# Side-chain swaps in a nanobody against a DEAD/DEAH box helicase

The target was a DEAD/DEAH box helicase from Enterobacteriaceae.

Target sequence: MNQRRKVITYVDAICGSGKSTTLQHYIKSSLLTNSEAIPPRFLLVMPTHELCGQVREELEQRRRVKSYHVDTETEAVNLLISTLEYDFQHSVIICTHQCFIHYCYRAALETELQNLLRNFSIFVDE

Starting nanobody, numbered sequentially rather than by an antibody scheme: QVQLVESGGGLVQAGGSLRLSCAASGITLSDATTGWYRQAPGKERELVAGIRAGSDKTYYADSVKGRFTISRDNAKNTVYLQMNSLKPEDTAVYYCAARLASDPNRVYWGQGTQVTVSS

Modelled complex:
């Protein structure tokens, strides 16, 4: 298994209902099947802060999945960086497209930020 | 087997200082990103400070910046949290956690140490 490849998984959401529910179910199933190993970690990239908050609430309340939404409008990329690097307690980190695009711009300049993304299964919801 | 053991917690007056230690066995902390977290009653656990594997790069939450200092002693395989100018709001159970750069999905947690700051 070549561990140097980045894996970015793309999910095209239609109206935000069926595909979001399927993704949440997939995340929960993945966490349950890794009960003896350190659970996989997920980065969810959503179009708006409102949708980020909705998905977080659904993961927490309906799926009992610990998740964190990077929910600031200012300097959100700095909060995302620190969260990806140091948040060891949430299985799912959630941010907006704008925040993630800025992260990727910074990561093009910093190998450490590229390496941080390798720690996550990344899903982009359009 | 990996083990992280926190020590240094206790009862202290507001304005005082404490130094927390996170001693590791079975893992080399210079190869691990280590964080300090805290959880007060009725609140979610929050990241307080972090130090990156293989470097001196550190992170502090805004609520503790300028008052807390994280450091690593590679010879003792120990990470410290120096807490100065303590406030009652810093009262919590403090946990250390470490993640190896070589195995980024594996995180090890300590058992926690209580810090109580009285006014």
């Amino acid at each position: 298994m070549n561990q140097r490849r980045k894996v970015i998984t793309y999910v095209d959401a239609i109206c935000g209902s069926g595909k979001s529910t399927t993704l949440q179910h997939y995340i929960k199933s993945s966490l349950l099947t890794n009960s003896e190993a350190i659970p996989p970690r997920f980065l969810l990239v959503m179009p708006t802060h409102e949708l980020c908050g909705q998905v977080r609430e659904e993961l927490e309340q309906r799926r009992r999945v610990k998740s964190y939404h990077v929910d600031t409008e200012t300097e959100a990329v700095n909060l995302l960086i620190s969260t990806l690097e140091y948040d060891f307690q949430h299985s799912v980190i959630i941010c907006t497209h704008q925040c993630f695009i800025h992260y990727c711009y910074r990561a093009a300049l910093e190998t450490e930020l590229q390496n941080l993304l390798r720690n996550f299964s990344i899903f982009v919801d359009e | 087997q990996v083990q992280l053991v926190e020590s240094g917690g206790g009862l202290v007056q507001a304005g005082g200082s404490l130094r927390l230690s996170c001693a590791a066995s079975g893992i080399t902390l210079s190869d691990a990103t280590t964080g300090w977290y805290r959880q007060a009653p009725g609140k979610e656990r929050e990241l307080v400070a972090g130090i990156r594997a293989g470097s001196d790069k550190t992170y502090y939450a805004d609520s503790v910046k300028g008052r807390f200092t994280i450091s690593r002693d590679n010879a003792k395989n120990t990470v410290y949290l120096q807490m100065n100018s303590l406030k009652p709001e810093d009262t919590a159970v403090y946990y250390c956690a470490a993640r190896l750069a070589s195995d980024p999905n594996r995180v090890y947690w300590g058992q926690g140490t209580q810090v109580t700051v009285s006014s």

All structures and binding effects described here were computed, and none was measured.

1. The first design combined R52K and Y59T in CDR2, and predicted binding was essentially unchanged. Arg52 had lain against target Glu85 and Glu112, forming a salt bridge with Glu85. Lys52 paired with Glu112 instead and made a backbone hydrogen bond to target Tyr86. Thr59 kept the tyrosine's contact with Tyr86 but not with target Ser82. Gains and losses may have cancelled, and the starting nanobody remained the parent sequence.

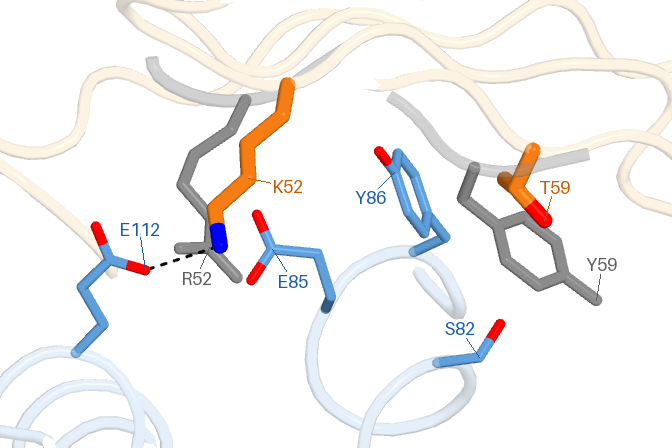
R52K and Y59T, with old side chains in gray, new ones in orange, and target Ser82, Glu85, Tyr86 and Glu112 in blue. The close-ups each come from a single predicted structure, whose polar contacts are dashed; some don't hold up in repeat predictions, and the text doesn't count them.

2. G54N in CDR2 and V107F in CDR3 together gave a predicted gain. Neither residue at position 54 had a lasting contact with the target. Val107 had rested on target Phe88, whereas Phe107 reached target Arg41 as well. An aromatic ring can lie against both a phenyl and a guanidinium group, making V107F the likelier contributor, although the swaps were not tested apart. Both were carried forward.

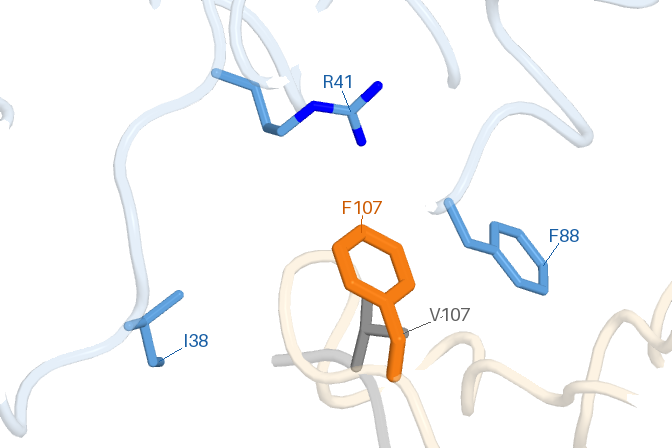
V107F with target Ile38, Arg41 and Phe88.

3. The CDR1 swap T33R was expected to hurt severely. Thr33 had sat against target Tyr86, but with arginine there the nanobody could not be placed reliably on the target. A long side chain may not have fitted where the compact threonine did. The parent sequence was kept.

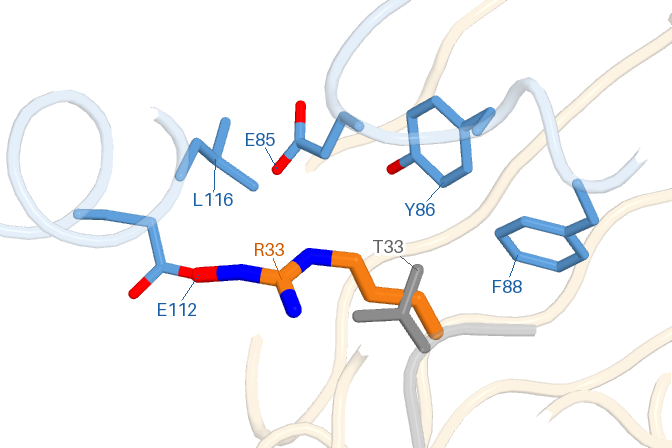
T33R with target Glu85, Tyr86, Phe88, Glu112 and Leu116.

4. For T34Y in CDR1 with G50W in CDR2, the predicted effect was strongly negative. Thr34 and Gly50 had each only grazed target Tyr86, and the variant yielded no trustworthy binding arrangement. Either new ring could have crowded the interface or disturbed the nanobody's own fold. Both swaps were dropped.

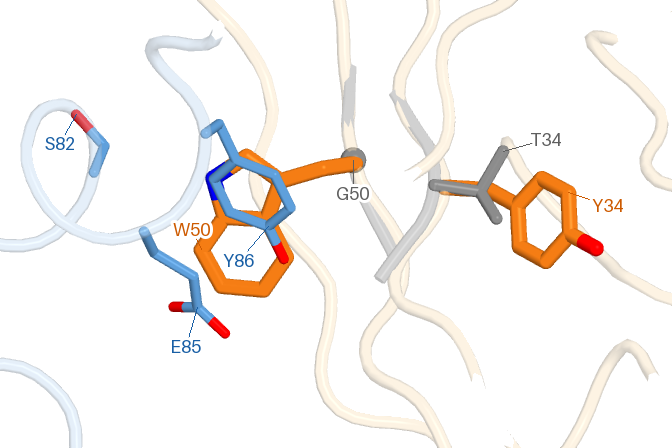
G50W and T34Y laid onto the parent's pose, with target Ser82, Glu85 and Tyr86.

5. F107L, in CDR3, was predicted to diminish binding. Leucine still met target Phe88 but exchanged target Arg41 for Ile38, which in turn lost its contact with binder Asn105. Hydrophobicity alone thus seemed insufficient, and the flat ring probably suited the surface formed by Arg41 and Phe88 better. Phe107 stayed.

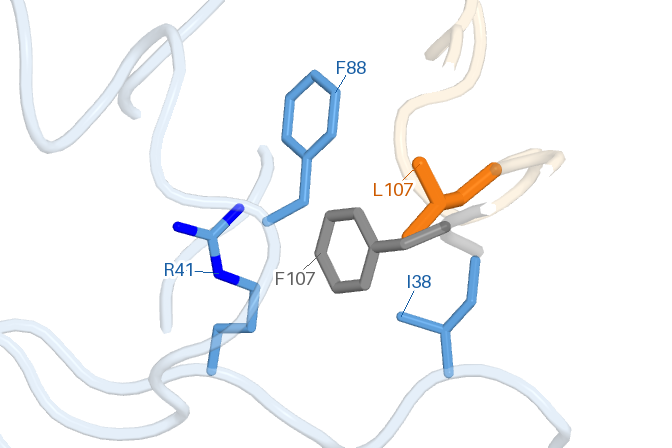
F107L beside target Ile38, Arg41 and Phe88.

6. The CDR3 swap A98L was expected to help. Like the alanine, Leu98 only brushed target Phe88, and the differences lay elsewhere. Binder Ile51 gained a backbone hydrogen bond to target Tyr86. Binder Asn105 left target Ile38 and hydrogen-bonded to the backbone of target Asn119, while binder Arg106 settled against Ile38. The leucine may have acted indirectly, by adjusting how the loops sat. This design became the parent sequence.

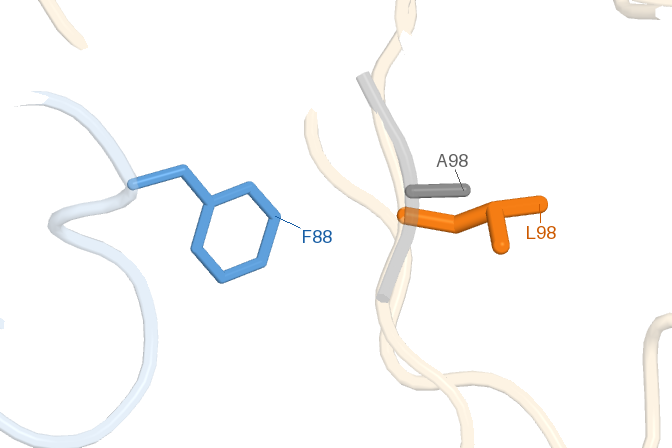
A98L with target Phe88.

7. Pairing G50W in CDR2 with F107I in CDR3 brought a large predicted loss. No dependable complex emerged, so new contacts could not be read. Isoleucine removed the ring that had lain against target Arg41 and Phe88, while tryptophan added bulk near target Tyr86. Its presence in design 4 as well made G50W a suspect, but neither design isolated it. The parent sequence stood.

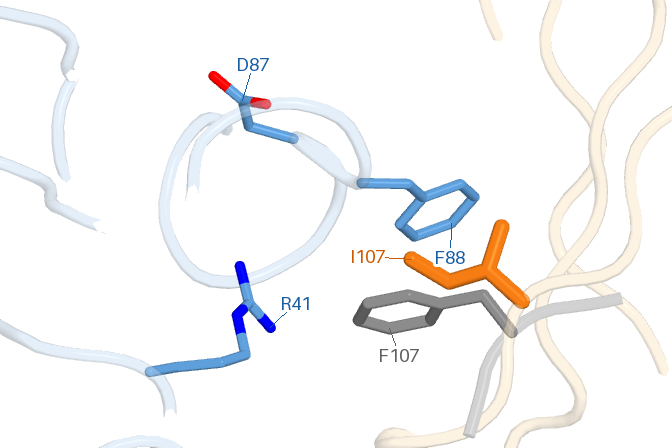
F107I with target Arg41, Asp87 and Phe88.

8. G50K alone was predicted to diminish binding sharply. Gly50 had made only glancing contact with target Tyr86, yet lysine left the nanobody without a credible position on the target. The glycine's value probably lay in the room it left, perhaps for the tyrosine ring. The swap was discarded.

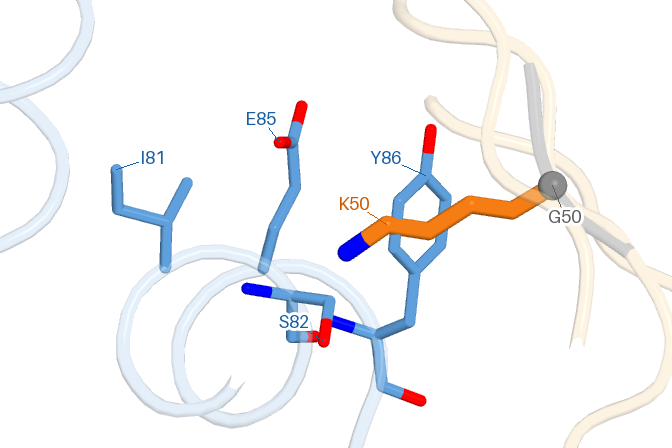
G50K laid onto the parent's pose, with target Ile81, Ser82, Glu85 and Tyr86.

9. With R52H in CDR2, the predicted effect was negative. In the parent, Arg52 had formed salt bridges with target Glu85 and Glu110, touched Glu112 and made a backbone hydrogen bond to Tyr86. Histidine, shorter and mostly neutral, retained only packing against Glu85, and binder Ile51 lost its hydrogen bond too. New salt bridges, from binder Lys57 to target Glu112 and binder Arg99 to Glu85, apparently did not compensate. Arg52 was retained.

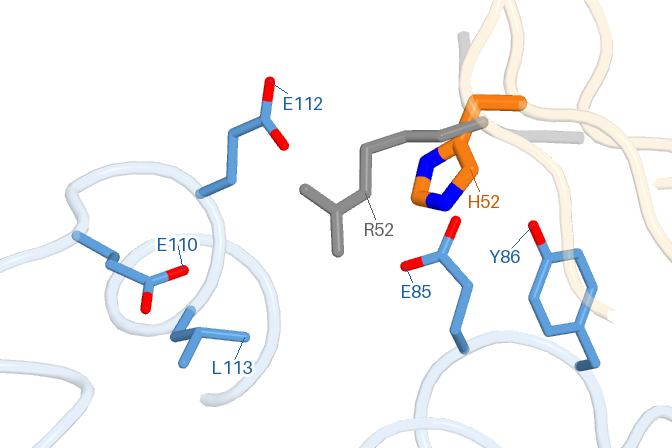
R52H with target Glu85, Tyr86, Glu110, Glu112 and Leu113.

10. D103E, in CDR3, produced a predicted gain. Asp103 had scarcely reached target Ile38, whereas Glu103 packed against it. Because the charge was the same, the benefit plausibly came from the extra methylene group, which offered more reach and nonpolar surface. The swap joined the parent sequence.

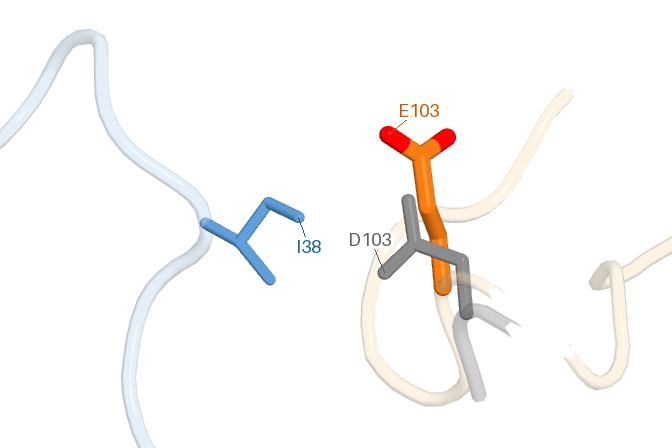
D103E with target Ile38.

11. The CDR3 swap R99I was expected to hurt badly. Arg99 had both leaned on target Phe88 and hydrogen-bonded to the backbone of target Glu85. Isoleucine preserved the packing but had no side-chain donor for that bond. The links from binder Ile51 to target Tyr86 and binder Arg106 to target Ile38 also vanished, suggesting that the arginine helped seat the wider interface. The swap was not kept.

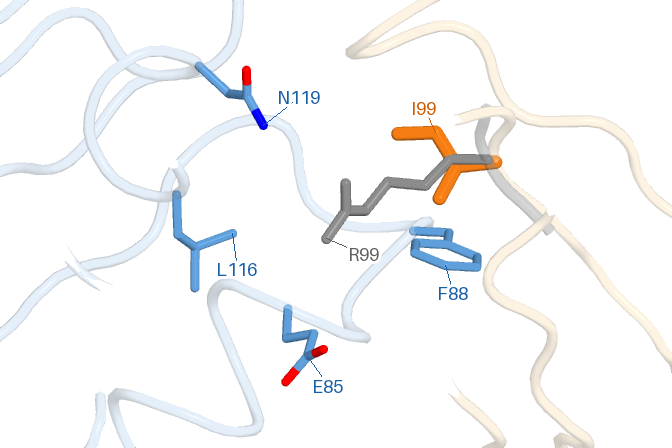
R99I with target Glu85, Phe88, Leu116 and Asn119.

12. N105D, also in CDR3, led to a predicted loss. Asn105 had lain against target Arg41 and hydrogen-bonded to the backbone of target Asn119. Aspartate formed a salt bridge with Arg41 and touched target Ile38, but gave up the backbone bond. The amide, which can donate a hydrogen bond as a carboxylate cannot, seemed worth more than the charge pair. Asn105 remained.

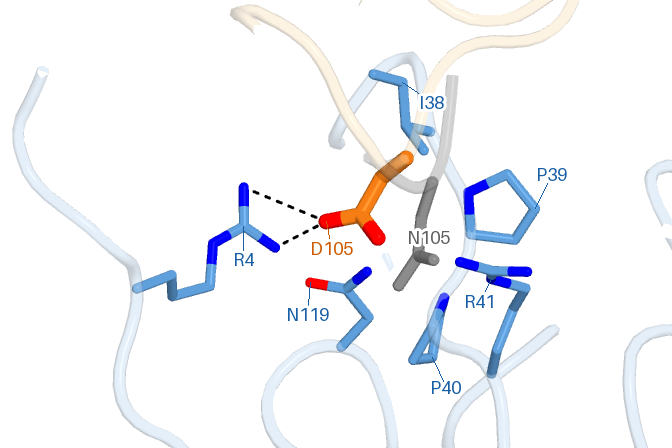
N105D with target residues including Ile38, Arg41 and Asn119.

13. The predicted effect of T33L in CDR1 was strongly negative. Where threonine had touched only target Tyr86, leucine also met target Glu85 and Phe88, but binder Arg52 lost its backbone hydrogen bond to Tyr86. The added contacts may have reflected crowding, with nonpolar bulk pressed against a carboxylate. The parent sequence was unchanged.

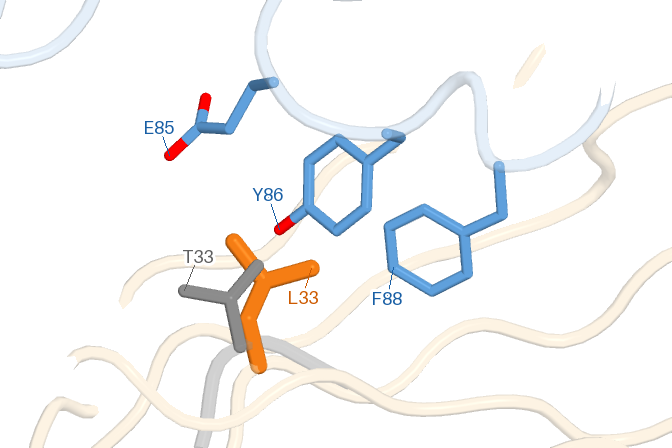
T33L with target Glu85, Tyr86 and Phe88.

14. G50T, in CDR2, was predicted to diminish binding greatly. In place of the glycine's light touch on target Tyr86, there was again no reliable complex to inspect. Threonine is uncharged and much smaller than lysine or tryptophan, which strengthened the inference that the site had little room for a side chain. Gly50 was kept.

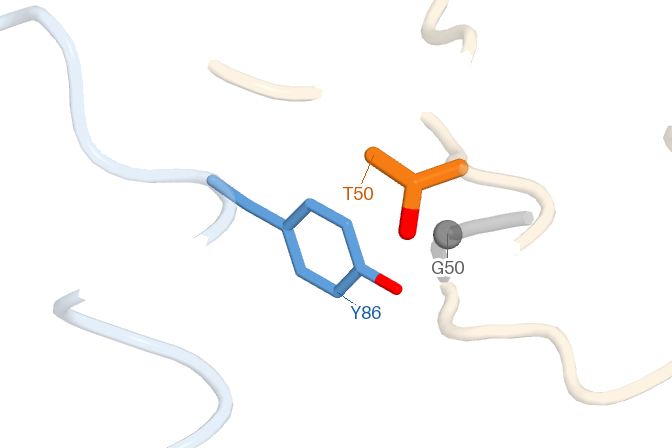
G50T with target Tyr86.

15. The CDR1 swap T33Q gave a predicted loss. Glutamine kept the threonine's contact with target Tyr86 and added packing and a hydrogen bond to target Glu85, but binder Arg52 came away from target Glu112. That polar bond may explain why the loss was milder than with leucine or arginine, though all three appeared too large for the site. The swap was set aside.

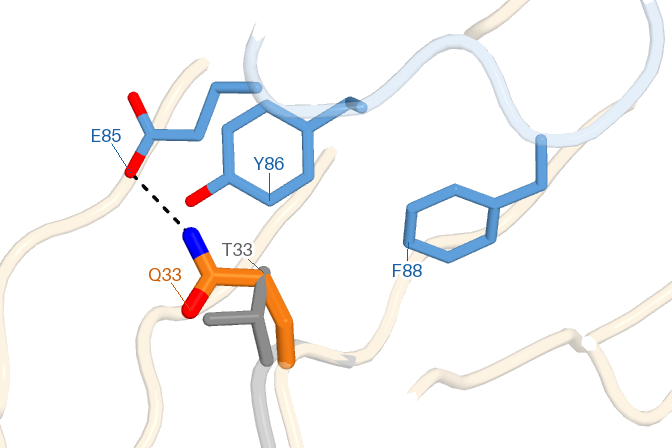
T33Q beside target Glu85, Tyr86 and Phe88.

The best sequence overall was design 10, carrying G54N, A98L, D103E and V107F. It showed a large predicted gain over the start, and its interface was modelled with moderate confidence.

Final nanobody: QVQLVESGGGLVQAGGSLRLSCAASGITLSDATTGWYRQAPGKERELVAGIRANSDKTYYADSVKGRFTISRDNAKNTVYLQMNSLKPEDTAVYYCALRLASEPNRFYWGQGTQVTVSS

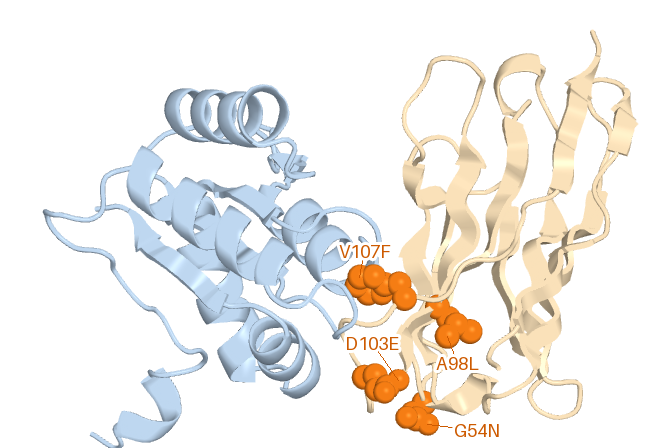
The final complex, with the target in pale blue, the nanobody in pale orange and the side chains that differ from the start as orange spheres.

The predictions favored a binder that enclosed target Tyr86 and Phe88. Binder Thr33, Leu47 and Tyr59 lay against Tyr86, with Tyr37, Ile51 and Arg52 supplying hydrogen bonds, while Tyr37, Ala97, Arg99, Phe107 and Trp109 surrounded Phe88. Among the side chains tried, the preference was for an aromatic ring at 107, arginine at 99 and asparagine at 105, the last two bonding to the target's backbone. Position 52 suited a long, positive side chain facing the target's glutamates, with lysine tolerated alongside Y59T. Glutamate at 103 reached target Ile38, and leucine at 98 seemed to help indirectly.

The predictions disfavored enlarging binder Thr33 or Gly50, and trading hydrogen bonds to the target's backbone for a hydrophobic side chain or a new salt bridge. Added contacts were no guarantee of a predicted gain when they displaced existing ones.